# Substitutions in a nanobody against a phosphate ABC transporter ATP-binding protein

The target was the phosphate ABC transporter ATP-binding protein from Actinomycetota.

Target sequence: MAHPSDRAGPRHADGPVFTFTGVGVRRAQRWTLRAVTAEVPGTGVTAVVGPSGAGKTTLLRLCNRLDVPDAGVVSFRGHDVAALDPLRLRRQVGMVFQRPTVFGGTVRDNLLVARPGAAEEDLVGALRGVAVGPELLDQPAGQLSGGEAQRVCLARTLITEPEVLLLDEPTSALDAGARMAFERLVAELVRRGLPALWVTHDLDQLHRVADHVLVVAAGQLLHAGPAAALSDQPDVLALLRSGTGDHEVRTDGATAREQGRKQP

Starting nanobody, numbered sequentially along the chain: QVQLVESGGGLVQPGGSLRLSCAASGFTFSESYMTWVRQAPGKGPEWIAVITPDGLTYRTDSTKGRFTISRDNAKNTLYLQMTSLKPEDTALYYCAKRNLNRNGYSYRGPGTQVTVSS

Modelled complex:
Amino acid sequence: MAHPSDRAGPRHADGPVFTFTGVGVRRAQRWTLRAVTAEVPGTGVTAVVGPSGAGKTTLLRLCNRLDVPDAGVVSFRGHDVAALDPLRLRRQVGMVFQRPTVFGGTVRDNLLVARPGAAEEDLVGALRGVAVGPELLDQPAGQLSGGEAQRVCLARTLITEPEVLLLDEPTSALDAGARMAFERLVAELVRRGLPALWVTHDLDQLHRVADHVLVVAAGQLLHAGPAAALSDQPDVLALLRSGTGDHEVRTDGATAREQGRKQP
Amino acid sequence: QVQLVESGGGLVQPGGSLRLSCAASGFTFSESYMTWVRQAPGKGPEWIAVITPDGLTYRTDSTKGRFTISRDNAKNTLYLQMTSLKPEDTALYYCAKRNLNRNGYSYRGPGTQVTVSS
């Protein structure tokens, strides 16, 4: 008899890792996301870009249930995330935050928080997987450089063997050398089959790392597709390059009074 | 059904001004990204400007400081104010609704002709 997972579960390699279907998120009295319908491919790096306040981080946090939709459905590999065991989902969907949050104690202690029963070889392997030597295991985590701290946080995320990475501006606080090293590390993980969803405001980074792009603006999905084809969308590029745009408050020669600041 | 109808074009002398209008119906205009595109004789379409539901605008460099996109959500109308017109601005001008959740523009009007000539 075939194993139930062979018959019933979603297909990792063949389908999107995440699907958003009519997703809305309301914060206070306004929609942070409005009817977003999108797919995140099950391979490669999908970048999420858009103006400040567009809903990029919210979209990311829906994927591991740090946020919950007010409308619509978020699916992980075909399963509604609302119906999944949160503890299992947290292990399957790894997240790397903008600022590394190392815990007190050693690097070893930090890895053991994520995987309390990890054997010595598992700890060493996790560090080697992020290009860090095992001699760092016994170093106090508070003494790490910013680049080292981010790699250790990535190792802490990876030691649970996630099926996808969520990266929330993971390099914004790093110098150029550390940023490039982190980008190469993620590229290698992705080459080995670990898809990533990567929030960034940096268009040069998008061009370096992304295979696919989601452009979010004013809580809505404005564009989705191969990153290489973004150059064919001049209005989207103008929006991304400006960041803020010009606020035109006049419709017929009225000067920018109260109307321009509040145009819906 | 989505409809977009442009108006306001015509013959104008160099240095002149025109205001184009685009009357929209069949969709929720106030929640849509709206754009102006032009097509000069013998050339491909050229994107001019886009305006967000909140009134933020983004525009191409080629009309810098001369063309202004705006919207009146109460009247479901999109505008393009053109000033300092040049002969090279001669084109068919049309508005379009940006697709959400899929790429590109699915709907556009028939356009309004602008001819800048002495």
């Amino acid at each position: 008899m075939a194993h139930p997972s062979d018959r019933a579960g979603p297909r990792h390699a063949d389908g999107p890792v995440f699907t958003f279907t009519g997703v809305g998120v309301r914060r206070a009295q306004r929609w942070t996301l409005r009817a977003v319908t999108a797919e995140v491919p099950g391979t490669g790096v999908t970048a999420v870009v858009g103006p400040s306040g567009a809903g990029k981080t919210t979209l990311l946090r829906l994927c591991n249930r740090l946020d919950v939709p007010d409308a619509g459905v978020v699916s992980f590999r075909g399963h509604d995330v609302a119906a999944l065991d949160p503890l299992r989902l947290r292990r399957q969907v790894g997240m790397v935050f903008q600022r590394p949050t190392v815990f007190g104690g050693t690097v070893r202690d930090n890895l053991l928080v994520a995987r309390p029963g990890a054997a010595e070889e598992d700890l060493v392997g996790a560090l080697r997987g992020v290009a860090v030597g095992p001699e760092l295991l016994d170093q106090p985590a508070g003494q790490l450089s910013g680049g080292e701290a981010q790699r250790v946080c990535l190792a802490r995320t990876l030691i649970t063997e996630p099926e996808v990475l969520l990266l929330d501006e993971p390099t914004s606080a790093l110098d150029a050398g550390a940023r490039m090293a982190f980008e190469r590390l993620v590229a290698e993980l992705v080459r080995r089959g670990l898809p990533a969803l990567w929030v960034t405001h940096d268009l040069d980074q998008l061009h370096r790392v992304a295979d696919h792009v989601l452009v979010v603006a004013a809580g809505q999905l404005l564009h989705a597709g191969p990153a290489a084809a973004l150059s064919d969308q001049p209005d989207v590029l103008a929006l991304l390059r400006s960041g803020t745009g010009d606020h035109e408050v006049r419709t017929d020669g009225a000067t920018a009074r109260e109307q321009g600041r509040k145009q819906p | 059904q989505v409809q977009l109808v442009e108006s306001g074009g015509g013959l104008v002398q160099p240095g002149g001004s025109l205001r184009l209008s685009c009357a929209a119906s069949g969709f929720t205009f106030s929640e849509s990204y709206m754009t102006w595109v032009r097509q000069a004789p013998g050339k491909g379409p050229e994107w001019i400007a886009v305006i967000t539901p909140d009134g933020l605008t983004y525009r191409t460099d080629s009309t810098k400081g001369r063309f202004t996109i705006s919207r009146d959500n109460a009247k479901n109308t999109l505008y393009l104010q053109m000033t300092s017109l040049k002969p090279e601005d001669t084109a068919l001008y049309y508005c379009a609704k940006r697709n959400l959740n899929r790429n590109g523009y699915s709907y556009r009007g028939p356009g309004t002709q602008v001819t800048v000539s002495s």

All structures and binding effects described here were predicted by computation, and none was measured experimentally.

## Round 1: L56R+L100T

In the starting nanobody, Leu56 of CDR2 lay against target His247, and Leu100 of CDR3 against target Gln220. The double substitution was predicted to be beneficial and was carried forward.

The binder shifted, bringing its Tyr33 onto target Leu239. Thr100 kept the contact with target Gln220, while Arg56 found no stable partner. This round alone could not apportion the gain.

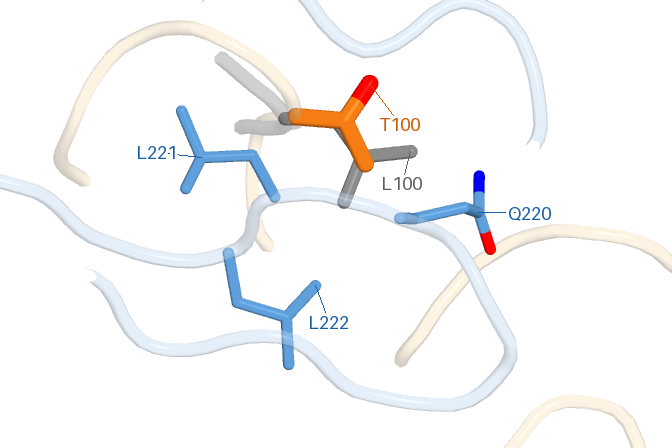
L100T beside target Gln220, Leu221 and Leu222, with the old side chain in gray, the new one in orange and target residues in blue. The close-ups each come from a single predicted structure, whose polar contacts are dashed; the text counts only contacts that most of the models share.

## Round 2: T100Q

Binder Thr100 rested against target Gln220. With glutamine in its place, predicted affinity fell, so threonine stayed.

Gln100 kept that contact and hydrogen-bonded to the backbone of target Arg34 and Ala35, while binder Glu31 and Tyr58 also gained contacts. These additions did not explain the loss, although ordering a longer polar side chain may have carried a cost.

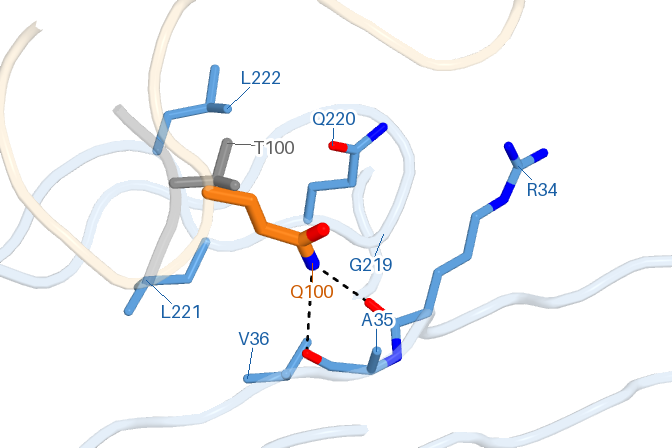
T100Q with target Arg34, Ala35 and Gln220.

## Round 3: T52W+T100S

Thr52 of CDR2 only grazed target Leu239, and binder Thr100 touched target Gln220. The pair was predicted to be strongly deleterious and was dropped.

No reliable binding pose emerged. Tryptophan may have been too bulky, or serine may have lacked useful packing from threonine's methyl group, but the two effects were not separated.

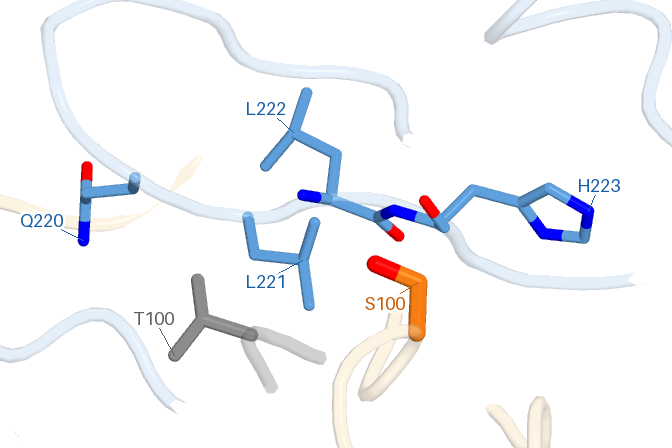
T100S overlaid on the earlier design's pose, near target Gln220 to His223.

## Round 4: Y58I

Tyr58 of CDR2 lay on Ala238 and Leu239 of a target helix. The isoleucine variant underperformed the best design so far in silico and was set aside.

Ile58 kept both contacts and reached target His247 and Val249, and binder Arg56 gained a hydrogen bond to target Ser242. In the shifted pose, however, binder Asn103 lost its hydrogen bonds to target His223 and Ala224, and binder Tyr105 its bond to target Asp235. The gains in CDR2 probably did not repay these losses in CDR3.

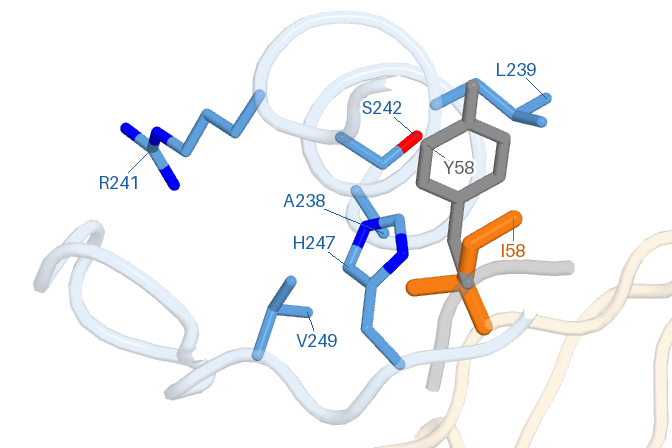
Y58I with target Ala238, Leu239, His247 and Val249.

## Round 5: Y33F+R98H

Tyr33 of CDR1 touched target Ala217, Leu222 and Leu239 and hydrogen-bonded to the Ala217 backbone. Arg98 of CDR3 formed a salt bridge with target Asp235 and a hydrogen bond with target Gln233. When both were replaced, the modelled interface deteriorated sharply, and the pair was rejected.

The variant could not be placed with confidence. Histidine, shorter and mostly uncharged, would be expected to lose the salt bridge, and phenylalanine lacks a hydroxyl, so either could have contributed.

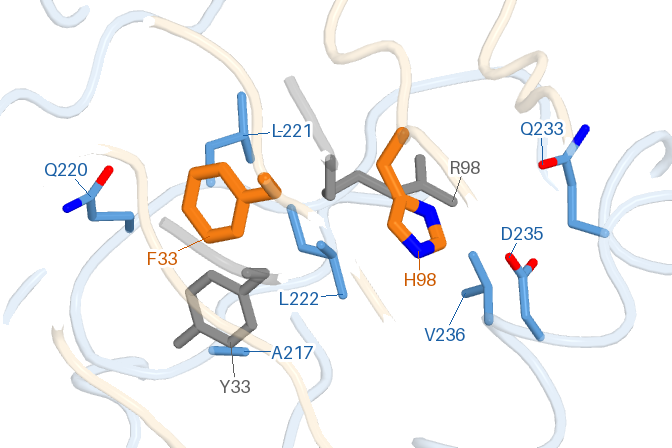
Y33F+R98H with target Ala217, Leu222, Gln233 and Asp235.

## Round 6: Y58W

Binder Tyr58, in contact with target Ala238 and Leu239, was exchanged for tryptophan. The substitution was predicted to be deleterious and was not kept.

Trp58 preserved that packing, touched target His247 and hydrogen-bonded to the target Ala238 backbone. The pose moved, perhaps to accommodate the larger ring, but the contacts offered no clear cause for the decline.

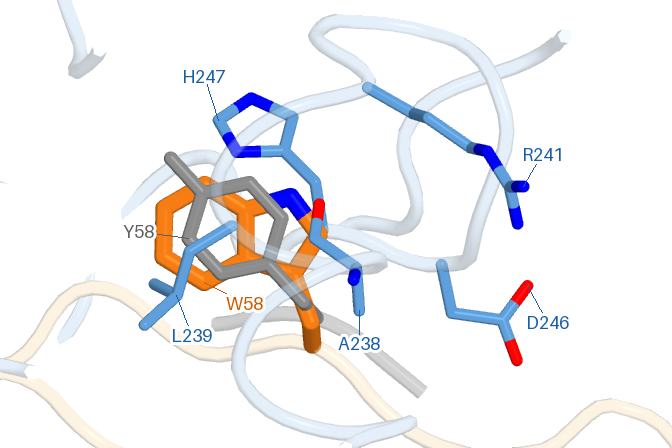
Y58W with target Ala238, Leu239 and His247.

## Round 7: T100K

Lysine replaced binder Thr100, the neighbor of target Gln220. Predicted affinity fell steeply, and the best design so far was unchanged.

There was no dependable pose to inspect. A long, charged side chain plausibly suited this site poorly, since burying a charge without a partner is costly.

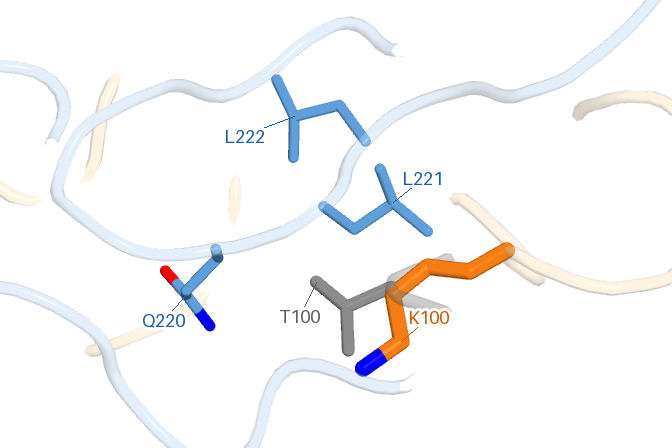
T100K overlaid on the earlier design's pose, near target Gln220, Leu221 and Leu222.

## Round 8: Y58N+N103W

Binder Tyr58 covered target Ala238 and Leu239, while Asn103 of CDR3 hydrogen-bonded to target His223 and the Ala224 backbone. The double variant greatly underperformed in silico and was discarded.

Its position on the target was uncertain. Tryptophan probably could not reproduce the bonds of a small amide, and asparagine may have matched the nonpolar helix surface poorly. Neither substitution was tested alone.

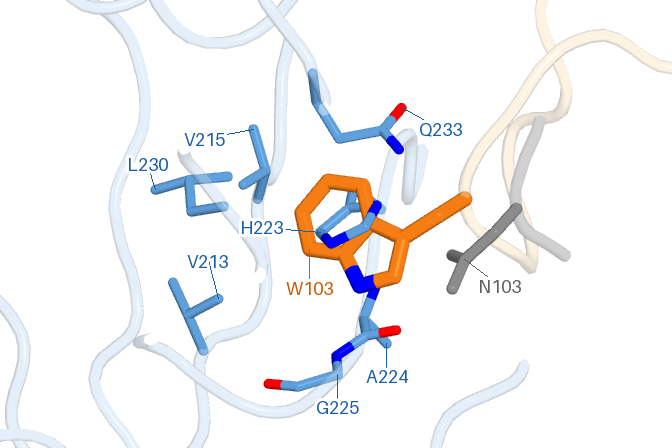
N103W overlaid on the earlier design's pose, near target His223, Ala224 and Gln233.

## Round 9: R98K

Binder Arg98 engaged target Gln233 and Asp235. Its replacement by lysine was predicted to be strongly deleterious, so arginine remained.

Lys98 kept the salt bridge to target Asp235 but not the hydrogen bond to Gln233. The binder shifted and gained some contacts, but its Thr100 left target Gln220 and its Asn101 lost hydrogen bonds to the backbone of target Ala35 and Thr37. In this background, the penalty may have come from displacing CDR3.

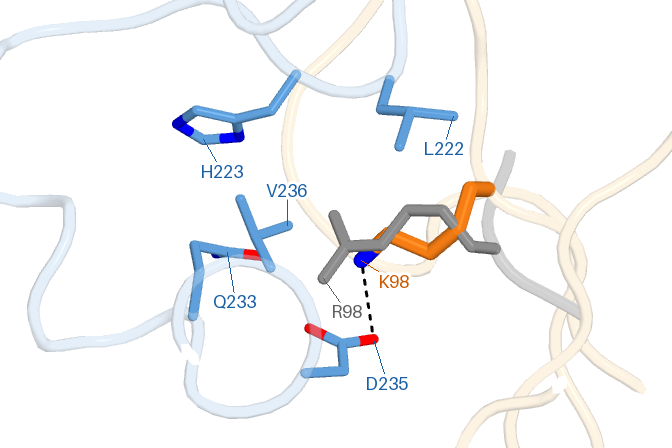
R98K with target Leu222, Gln233 and Asp235.

## Round 10: Y58A

Binder Tyr58, still against target Ala238 and Leu239, was changed to alanine. Predicted affinity rose, and this variant became the best design so far.

Ala58 touched both helix residues in an adjusted pose, although binder Tyr105 lost its packing against target Asp235. A methyl group apparently sufficed and may have let the helix settle more comfortably. Size was not the whole explanation, because isoleucine, also smaller than tyrosine, had underperformed.

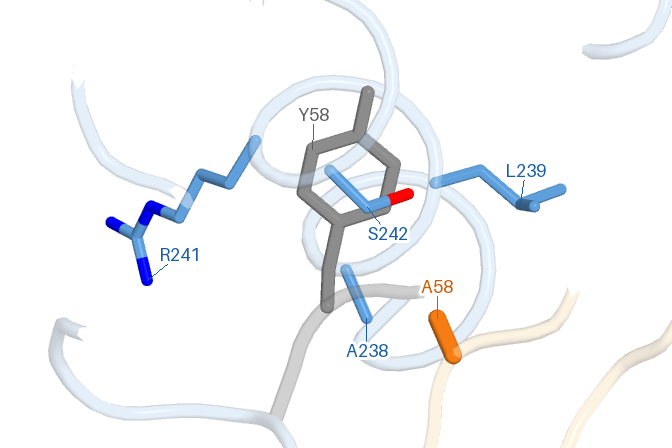
Y58A with target Ala238, Leu239, Arg241 and Ser242.

## Round 11: N99P

Asn99 of CDR3 made only glancing contact with target Leu221 and Leu222. With proline there, the modelled interface deteriorated markedly, and asparagine was retained.

Pro99 just brushed target Leu222. Despite new contacts elsewhere, binder Thr100 again left target Gln220, and binder Asn101 lost its bonds to target Ala35 and Thr37. Proline restricts the backbone and lacks an amide hydrogen, so it probably distorted the loop that presented these neighbors.

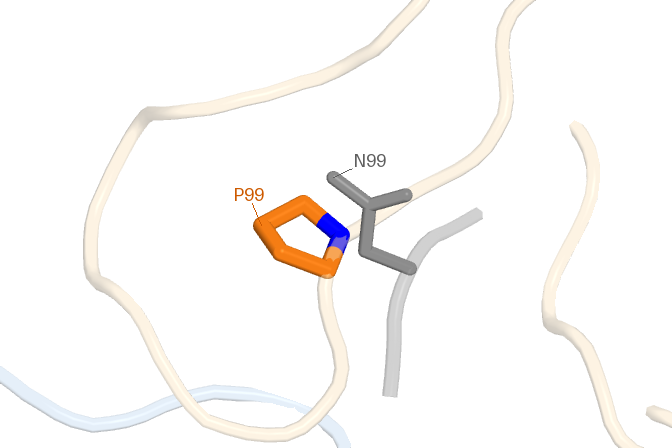
N99P, with no target residue near enough to be drawn.

## Round 12: R56L

Binder Arg56, which scarcely reached target Pro51, was returned to leucine. The substitution was predicted to be neutral, and Arg56 stayed.

The pose shifted, and Leu56 made no persistent contact. Position 56 therefore seemed to matter little, suggesting that L100T had supplied the gain in round 1.

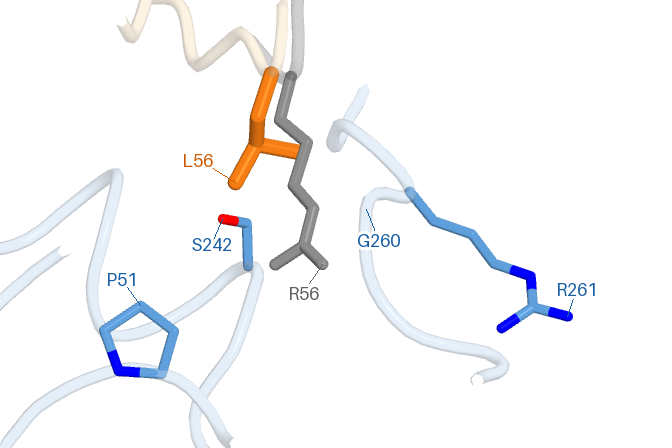
R56L with target Pro51, Ser242, Gly260 and Arg261.

## Round 13: Y33F

Binder Tyr33 now touched target Ala217, Ala218, Leu222 and Leu239. The phenylalanine variant outperformed the best design so far in silico and replaced it.

Phe33 lay against target Ala217, Gln220 and Leu222, and a shift brought binder Pro53 onto target Ala218. The tyrosine hydroxyl had no longer been bonding to the target, so removing it probably suited this largely nonpolar patch. The result also pointed to R98H as the liability in round 5, although the background differed.

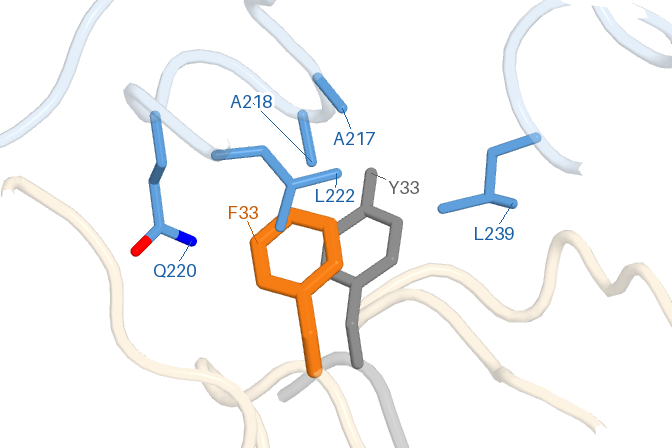
Y33F with target Ala217, Ala218, Gln220, Leu222 and Leu239.

## Round 14: T100F

Binder Thr100 still sat against target Gln220. Phenylalanine here was predicted to be strongly deleterious and was not adopted.

Phe100 moved onto target Leu221, Leu222 and Val236. Binder Arg98 lost contact with target Leu222, and binder Asn101 again lost its bonds to target Ala35 and Thr37. The ring seemed to gain hydrophobic packing by pulling CDR3 out of position.

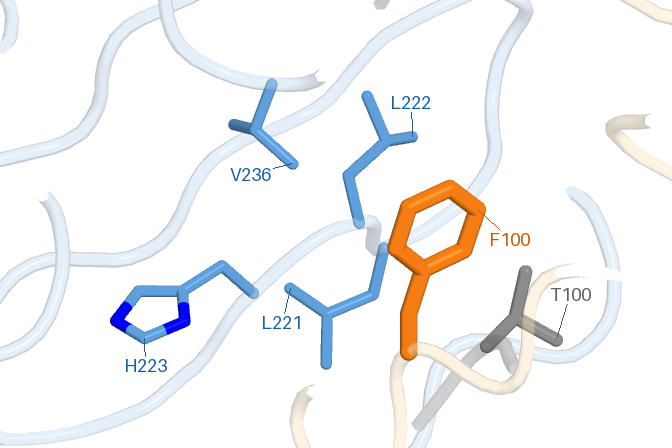
T100F with the old binder overlaid on the new pose, near target Leu221, Leu222 and Val236.

## Round 15: R98K

Binder Arg98 now lay against target Leu222 while bonding to target Gln233 and Asp235. Lysine was predicted to be neutral in this background, and arginine was kept.

Lys98 preserved the salt bridge and the Leu222 contact but lost the Gln233 hydrogen bond. The pose shifted, yet unlike in round 9, binder Asn101 held its bonds. The intervening Y58A and Y33F substitutions may have made the interface more tolerant.

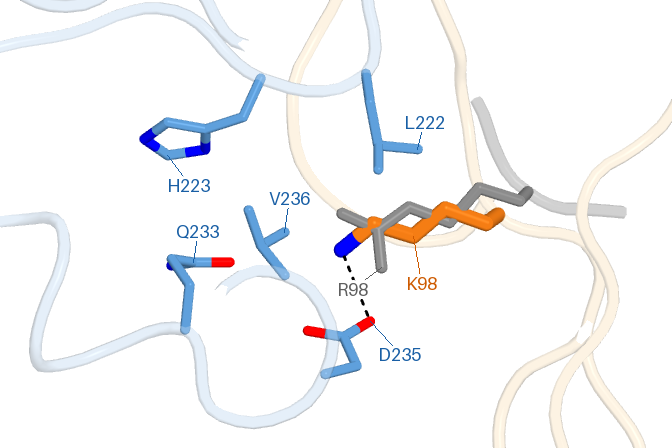
R98K with target Leu222, His223, Gln233 and Asp235.

## What the predictions favored

The best design overall came from round 13. It carried Y33F+L56R+Y58A+L100T and far outperformed the starting nanobody in silico, with a confidently modelled interface.

Final sequence: QVQLVESGGGLVQPGGSLRLSCAASGFTFSESFMTWVRQAPGKGPEWIAVITPDGRTARTDSTKGRFTISRDNAKNTLYLQMTSLKPEDTALYYCAKRNTNRNGYSYRGPGTQVTVSS

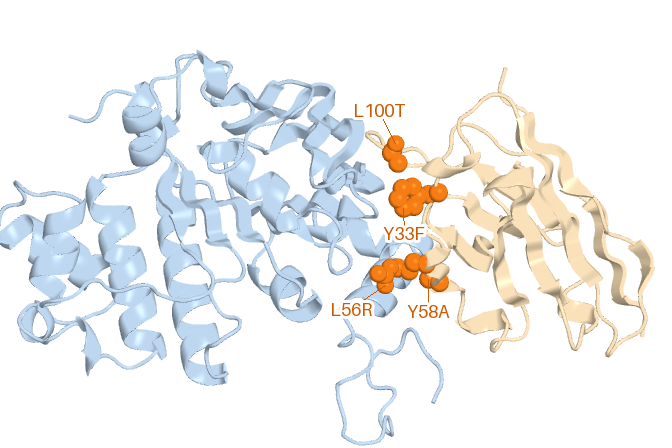
The final complex, with the target in pale blue, the binder in pale orange and side chains that differ from the start as orange spheres.

The predictions favored a polar CDR3 anchored to the target's strands and helix. Binder Asn101 hydrogen-bonded to the backbone of target Ala35, Thr37 and Leu221, and binder Asn103 to target His223 and Ala224. Target Asp235 took a hydrogen bond from binder Tyr105 and a salt bridge from position 98, where arginine was more dependable than lysine. Compact threonine was preferred at binder position 100, beside target Gln220.

Around this loop, they favored nonpolar packing: binder Phe33 on target Ala217 and Leu222, and binder Ala58, Val50 and framework Trp47 along the target helix from Pro234 to Leu239. Binder position 56 accepted either arginine or leucine.

They disfavored proline at binder position 99, long or bulky side chains at 100, and isoleucine or tryptophan at 58. Histidine at 98 and tryptophan at 52 or 103 were suspect, but were tested only in pairs. Added contacts did not raise predicted affinity when they came at the expense of the hydrogen bonds made by binder Asn101 or Asn103.